# Design review: a minibinder against the Rabphilin-3A RabBD domain

The starting design is an 80-residue minibinder that lays its first and third helices against the RabBD domain of rat Rabphilin-3A. All structures and binding effects described here are computed, not measured.

Target sequence: QRKQEELTDEEKEIINRVIARAEKMETMEQERIGRLVDRLETMRKNVAGDGVNRCILCGEQLGMLGSACVVCEDCKKNVCTKCGVETSNNRPHPVWLCKICLEQREVWKRSGAWFFKG

Starting design: NKVKEIFEETHSLTSTFELFQRVVLAYLLGEYDENDEEVNKFFEKYGPNDETIDTVFQIMQILKYEISKLTKKLREILAQ

The two are predicted to dock like this:
Amino acid sequence: QRKQEELTDEEKEIINRVIARAEKMETMEQERIGRLVDRLETMRKNVAGDGVNRCILCGEQLGMLGSACVVCEDCKKNVCTKCGVETSNNRPHPVWLCKICLEQREVWKRSGAWFFKG
Amino acid sequence: NKVKEIFEETHSLTSTFELFQRVVLAYLLGEYDENDEEVNKFFEKYGPNDETIDTVFQIMQILKYEISKLTKKLREILAQ
């Protein structure tokens, strides 16, 4: 015999409840990641500018005749200070990211792609 | 016994993962419940900041992997 004690019906029910809770946890996490991916895709579809003379995200005129701009550390496109976010990002000095590249970094971190090995 | 240890560990790790889910929802998406004492204590001790949240995500991946292994064992036990 593999073991000396049989599982009671109560023990089986507890085990099933623990498994179901863990599976729900996984489903909720996948839904959270999905919301981030959907937001990223929507942001990419809605870009309005060229990232050179106009903010890549909103299309606002930049430079001397328009709004102040920053350069996104990741995509190297120009964004206005409303569409850009200043962040520490593991560097001793803050860097600027456009909202799309910020979301790309967050999706990478939260999806587990850098961690998952199978 | 060993079966009880497995489902208690699974329950404990899942509870920790769920706390971390609430922590990251509060920090990243603004989904904050002021009455959530566990989240409040977490932020009081470690602070809401990017470094803490990055660490929480790393631990969450480890927890997810370990929970998956434990639930697989529990399913095998039920199948017998």

Binder helix 1 follows a target helix from I14 and V18 past R21 and M25 to R32. Binder helix 3 runs back the other way, from the target's K109, R110 and F115 to its I19 and I15. Each variant is made from and compared with the working design, the best so far.

## 1. L28E

Predicted binding is stronger with L28E. The leucine, late in binder helix 1, rests against target R110. Glutamate keeps that contact and adds a salt bridge to R110 and a backbone hydrogen bond with target R39. A negative charge probably suits this arginine-rich surface, and the mutation enters the working design.

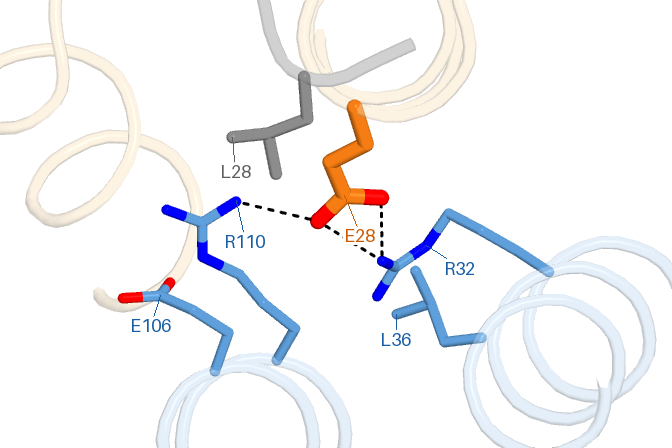
L28E, with the old side chain in gray, the new one in orange, and target R32, L36, E106 and R110 in blue. Here and below, any dashes link polar atoms that lie close in one sampled model; the text counts only contacts that most of the models share.

## 2. T14L/F57L

T14L/F57L is predicted to be neutral. In binder helix 1, L14 adds target V18 and A22 to the threonine's contacts with R21 and M25. In helix 3, L57 keeps target R110 but loses R32, and binder Q21 also loses its hydrogen bond to target E29. Gains and losses may cancel, and neither mutation is kept.

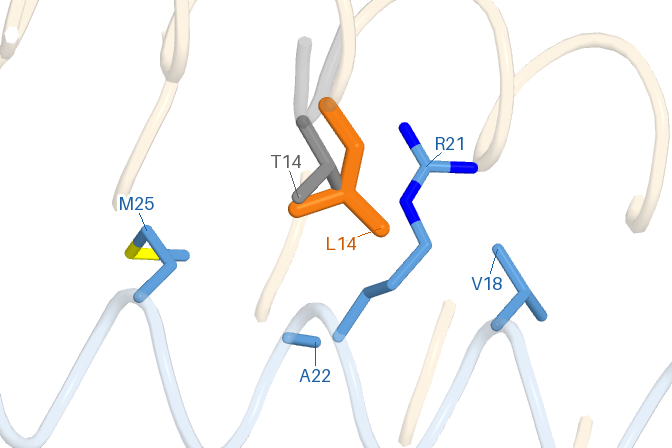
T14L beside target V18, R21, A22 and M25.

## 3. T14I/L29F

Predicted affinity rises with T14I/L29F, and both mutations are carried forward. Binder I14 replaces a polar side chain with a nonpolar one and meets target A22 as well as R21 and M25. Where binder L29 touches only target R35, the larger phenylalanine also reaches L36 and R39. Either gain in packing could account for the result.

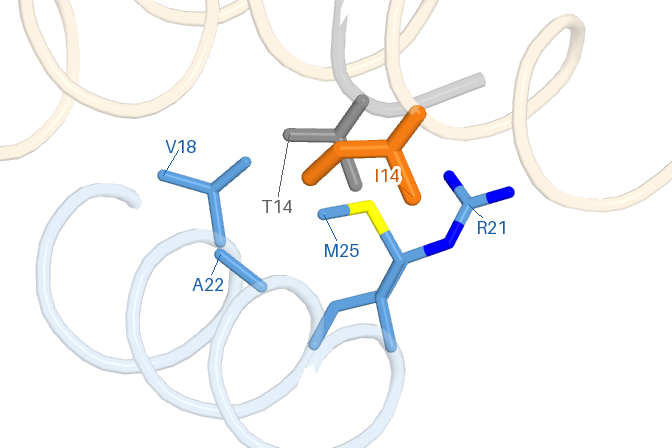
T14I with target V18, R21, A22 and M25.

## 4. E28L/K64R/T71V

The modelled interaction gets weaker with E28L/K64R/T71V, so the working design stands. Binder E28 by now forms salt bridges with target R32 and R110, whereas leucine only grazes the site. In binder helix 3, R64 keeps the salt bridge to target E26 and adds contacts with E29, S111 and F116, while V71 settles against target I19. The lost carboxylate probably outweighs these additions, in keeping with variant 1.

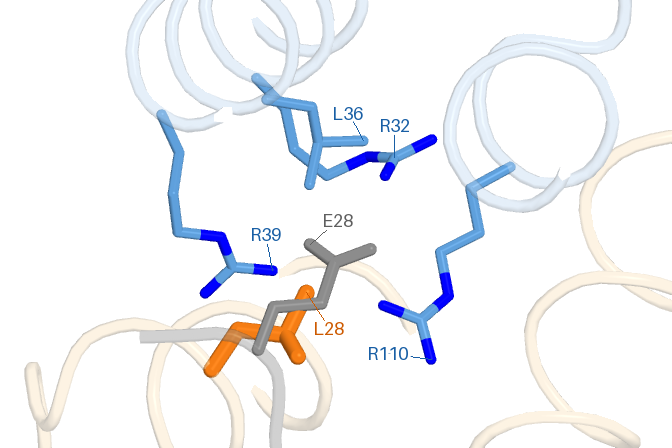
E28L among target R32, L36, R39 and R110.

## 5. F7I/F57I/K64R

F7I/F57I/K64R is predicted to strengthen binding slightly, and all three mutations join the working design. Binder I7 keeps target I14 and trades V18 for I15. Binder I57 retains target R110 but not R32, and R64 preserves the lysine's salt bridge to target E26. Binder Q58 also gains contact with target W114. The small benefit cannot be assigned to any one mutation.

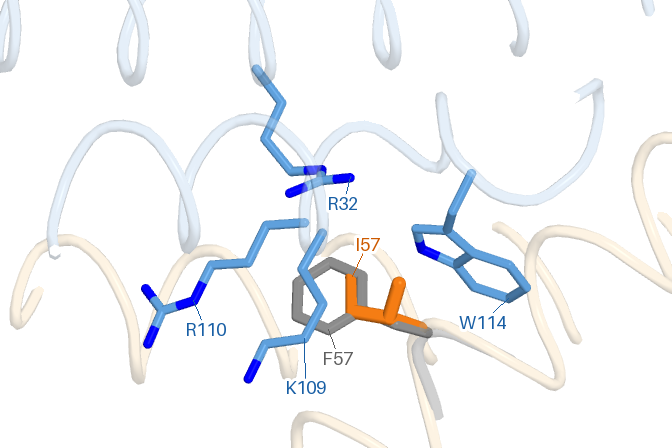
F57I near target R32, K109, R110 and W114.

## 6. H11V

H11V leaves predicted binding about the same and is not kept. The histidine in binder helix 1 touches target V18 and hydrogen-bonds with R21, while valine keeps only the V18 contact. Those hydrogen bonds seem to add little, perhaps because water can replace them.

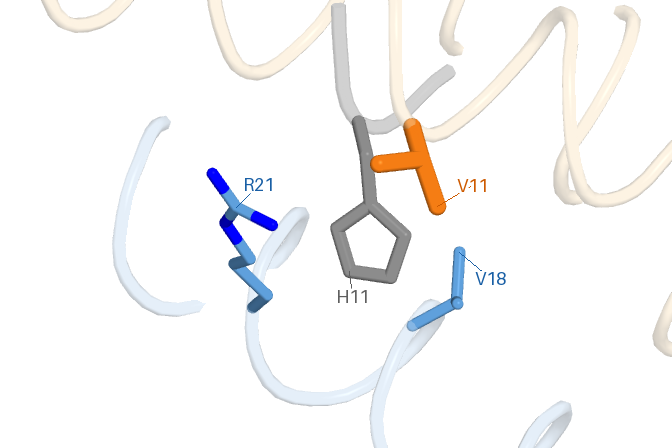
H11V opposite target V18 and R21.

## 7. I7W/I57Q

Predicted affinity holds steady with I7W/I57Q. The bulky binder W7 reaches target E11 in addition to I14 and I15. Binder Q57 stays against target R110 and adds a hydrogen bond to R32. Losses elsewhere, including the contact between binder F29 and target R39, may offset these gains. The working design is unchanged.

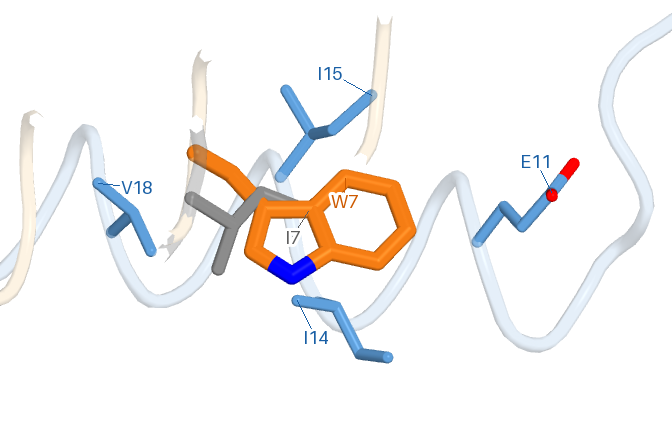
I7W alongside target E11, I14, I15 and V18.

## 8. F17L/Q21L

The pair F17L/Q21L is predicted to be neutral and is set aside. In the middle of binder helix 1, L17 keeps target M25 but loses E29. Binder L21 exchanges the glutamine's hydrogen bonds, to target E29 and the M25 backbone, for nonpolar contact with M25 and M28. Packing against the methionines may compensate for the lost polar bonds.

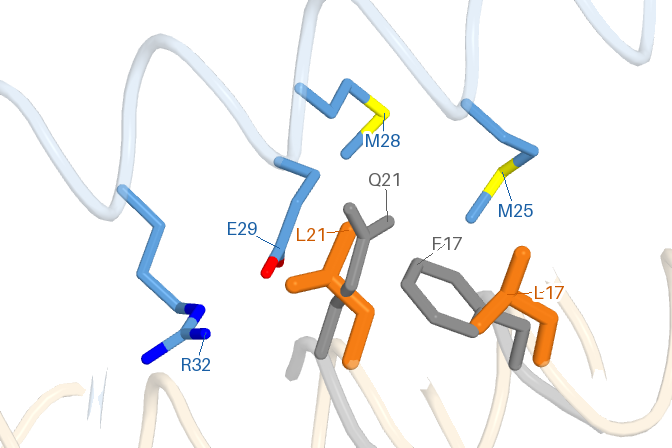
Q21L and F17L with target M25, M28, E29 and R32.

## 9. F29G/Q58I

With F29G/Q58I, the modelled interaction is about as strong as before, and neither mutation is retained. Binder G29 gives up the ring's contacts with target R35, L36 and R39, while I58 touches target W114 as the glutamine does. The contacts do not explain why losing the ring costs so little. The result hints that T14I matters more than L29F in variant 3, without isolating it.

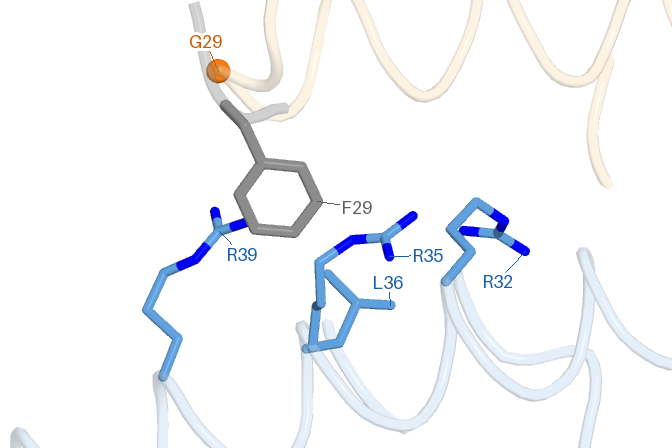
F29G facing target R32, R35, L36 and R39.

## 10. I57D/L78F

I57D/L78F makes no clear difference to predicted binding, so the working design stays. Binder D57 lies against target R110, like the isoleucine, but forms no salt bridge despite its charge. Near the end of binder helix 3, F78 adds target N16 to the leucine's K12 and I15. Binder Q58 and Q61 meanwhile lose packing around target W114 and F115, which may cancel any gain.

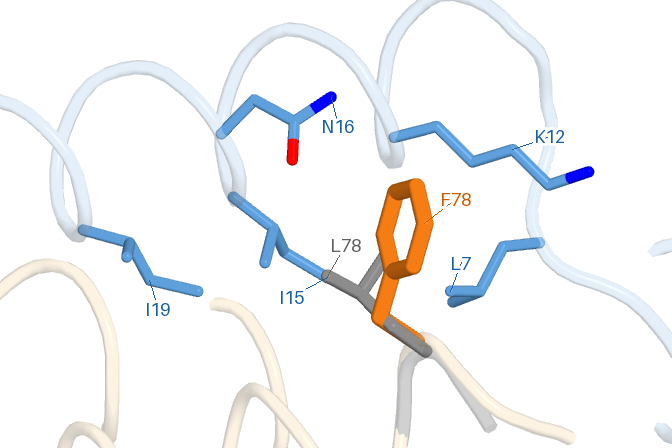
L78F near target L7, K12, I15, N16 and I19.

## 11. H11V/Y32I/Q58G

Predicted affinity is essentially unchanged by H11V/Y32I/Q58G, and the variant is dropped. Binder V11 loses the histidine's hydrogen bonds with target R21 and most of its contact with V18, and binder G58 only brushes target W114. Binder loop position 32 has no lasting target contact as either residue. None of the replaced side chains appears essential.

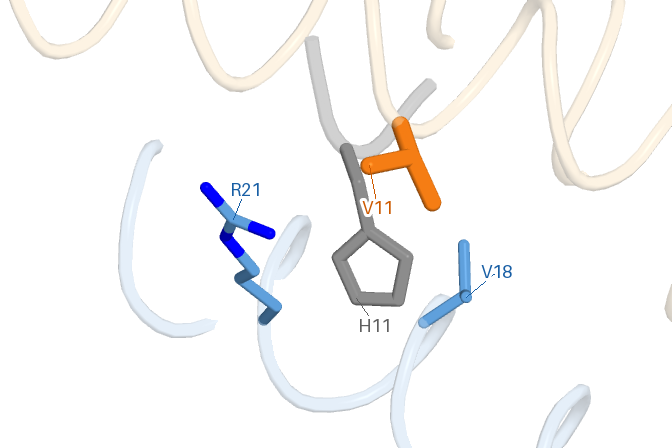
H11V next to target V18 and R21.

## 12. I14V/E28W

I14V/E28W is predicted to be deleterious and is not carried forward. Binder V14 is smaller than isoleucine but still meets target R21, A22 and M25. Binder W28 remains against target R110 but cannot form the glutamate's salt bridges to R32 and R110. The salt bridge from binder D54 to target K109 also disappears. Lost charge pairing is the likelier cause, though valine may contribute.

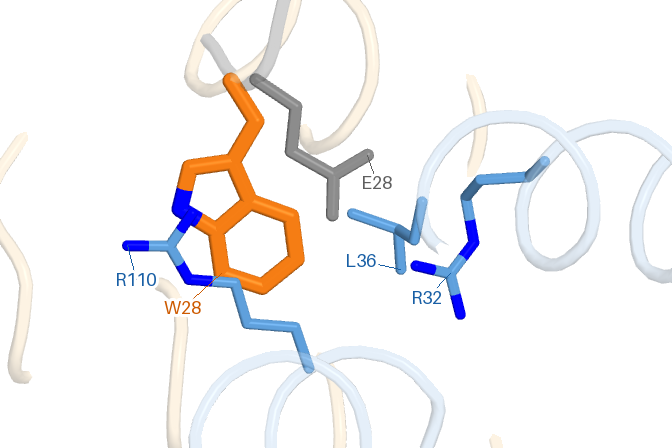
E28W with target R32, L36 and R110.

## 13. F29M/E31I

Predicted binding stays level with F29M/E31I, leaving the working design in place. Binder M29 covers target R35, L36 and R39 just as phenylalanine does. In the following binder loop, I31 replaces the salt bridge to target R35 with a packing contact, suggesting that this charge pair is dispensable. Binder E28 switches a salt bridge from target R32 to R39.

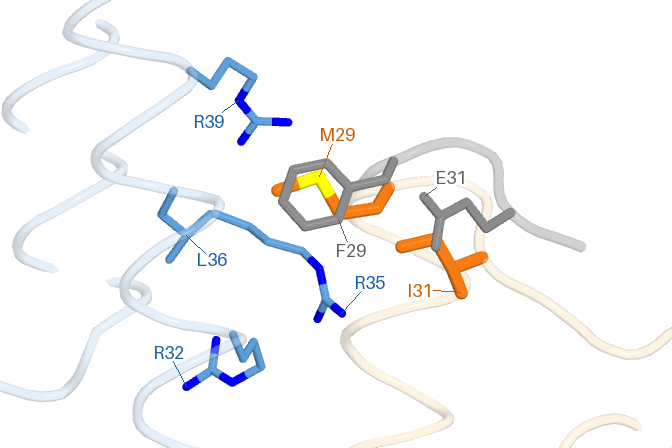
F29M and E31I beside target R32, R35, L36 and R39.

## 14. E51D/Q58G

E51D/Q58G is predicted to be neutral and is not adopted. Position 51 in binder helix 3 stays largely clear of the target with either acid. Binder G58 again loses most of the glutamine's contact with target W114, supporting the view that this contact contributes little.

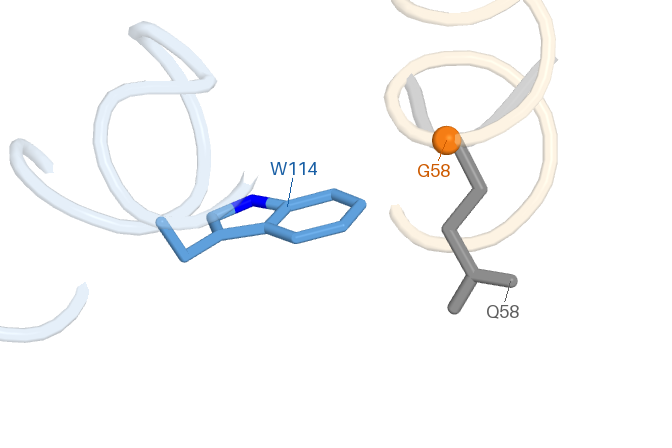
Q58G and target W114.

## 15. I14L/E28Y/Q61F

Predicted affinity falls with I14L/E28Y/Q61F, and the mutations are discarded. Binder L14 keeps the isoleucine's partners, while F61 retains target G112 and trades F115 for W114. Binder Y28 hydrogen-bonds to target R110 but lacks the salt bridges to R32 and R110. A neutral hydroxyl seems a poor substitute for the carboxylate, although the other mutations may share the blame.

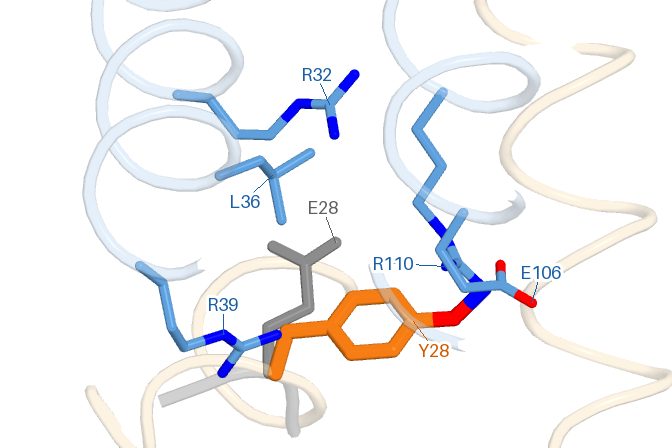
E28Y amid target R32, L36, R39, E106 and R110.

## The final design

The best design overall is variant 5, which differs from the start by F7I/T14I/L28E/L29F/F57I/K64R. Its predicted binding is far stronger than the starting design's, though confidence in the modelled interface is only moderate.

Final sequence: NKVKEIIEETHSLISTFELFQRVVLAYEFGEYDENDEEVNKFFEKYGPNDETIDTVIQIMQILRYEISKLTKKLREILAQ

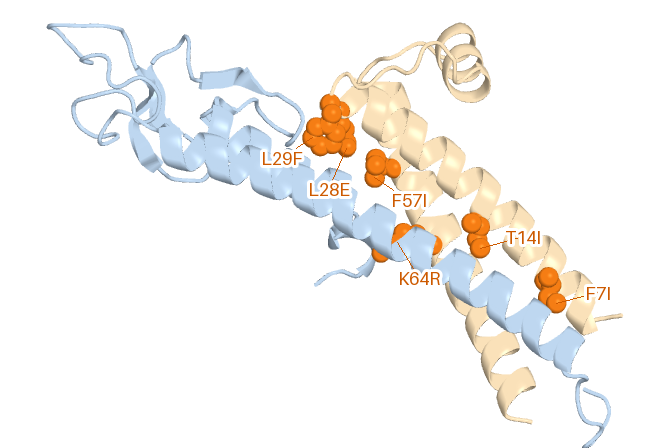
The final complex, with the target in pale blue, the binder in pale orange and the side chains that differ from the start as orange spheres.

## What this target wants from a binder

The predictions most clearly favor glutamate at binder position 28, where it pairs with target R110 and a neighboring arginine. L28E is the only mutation predicted to be beneficial in a variant of its own. Isoleucine at position 14, against target R21, A22 and M25, is also favored, with less certainty because it is never tested alone. Binder I7, I57 and R64 bring a slight predicted gain as a group.

The rest of the modelled interface includes nonpolar binder I62, I67 and L74 against target F115, M25 and I15, respectively, and salt bridges from binder E18 and R75 to target R21 and E23. No variant changes these residues, so their importance is inferred from structure alone.

Binder positions 11, 17, 21, 29, 31, 58 and 78 tolerate the substitutions tried, mostly in combination, and variants with larger aromatics at 7 or 78 bring no predicted gain. The main thing to avoid is an uncharged side chain at position 28: every variant that puts leucine, tryptophan or tyrosine there, each alongside other mutations, is predicted to weaken binding.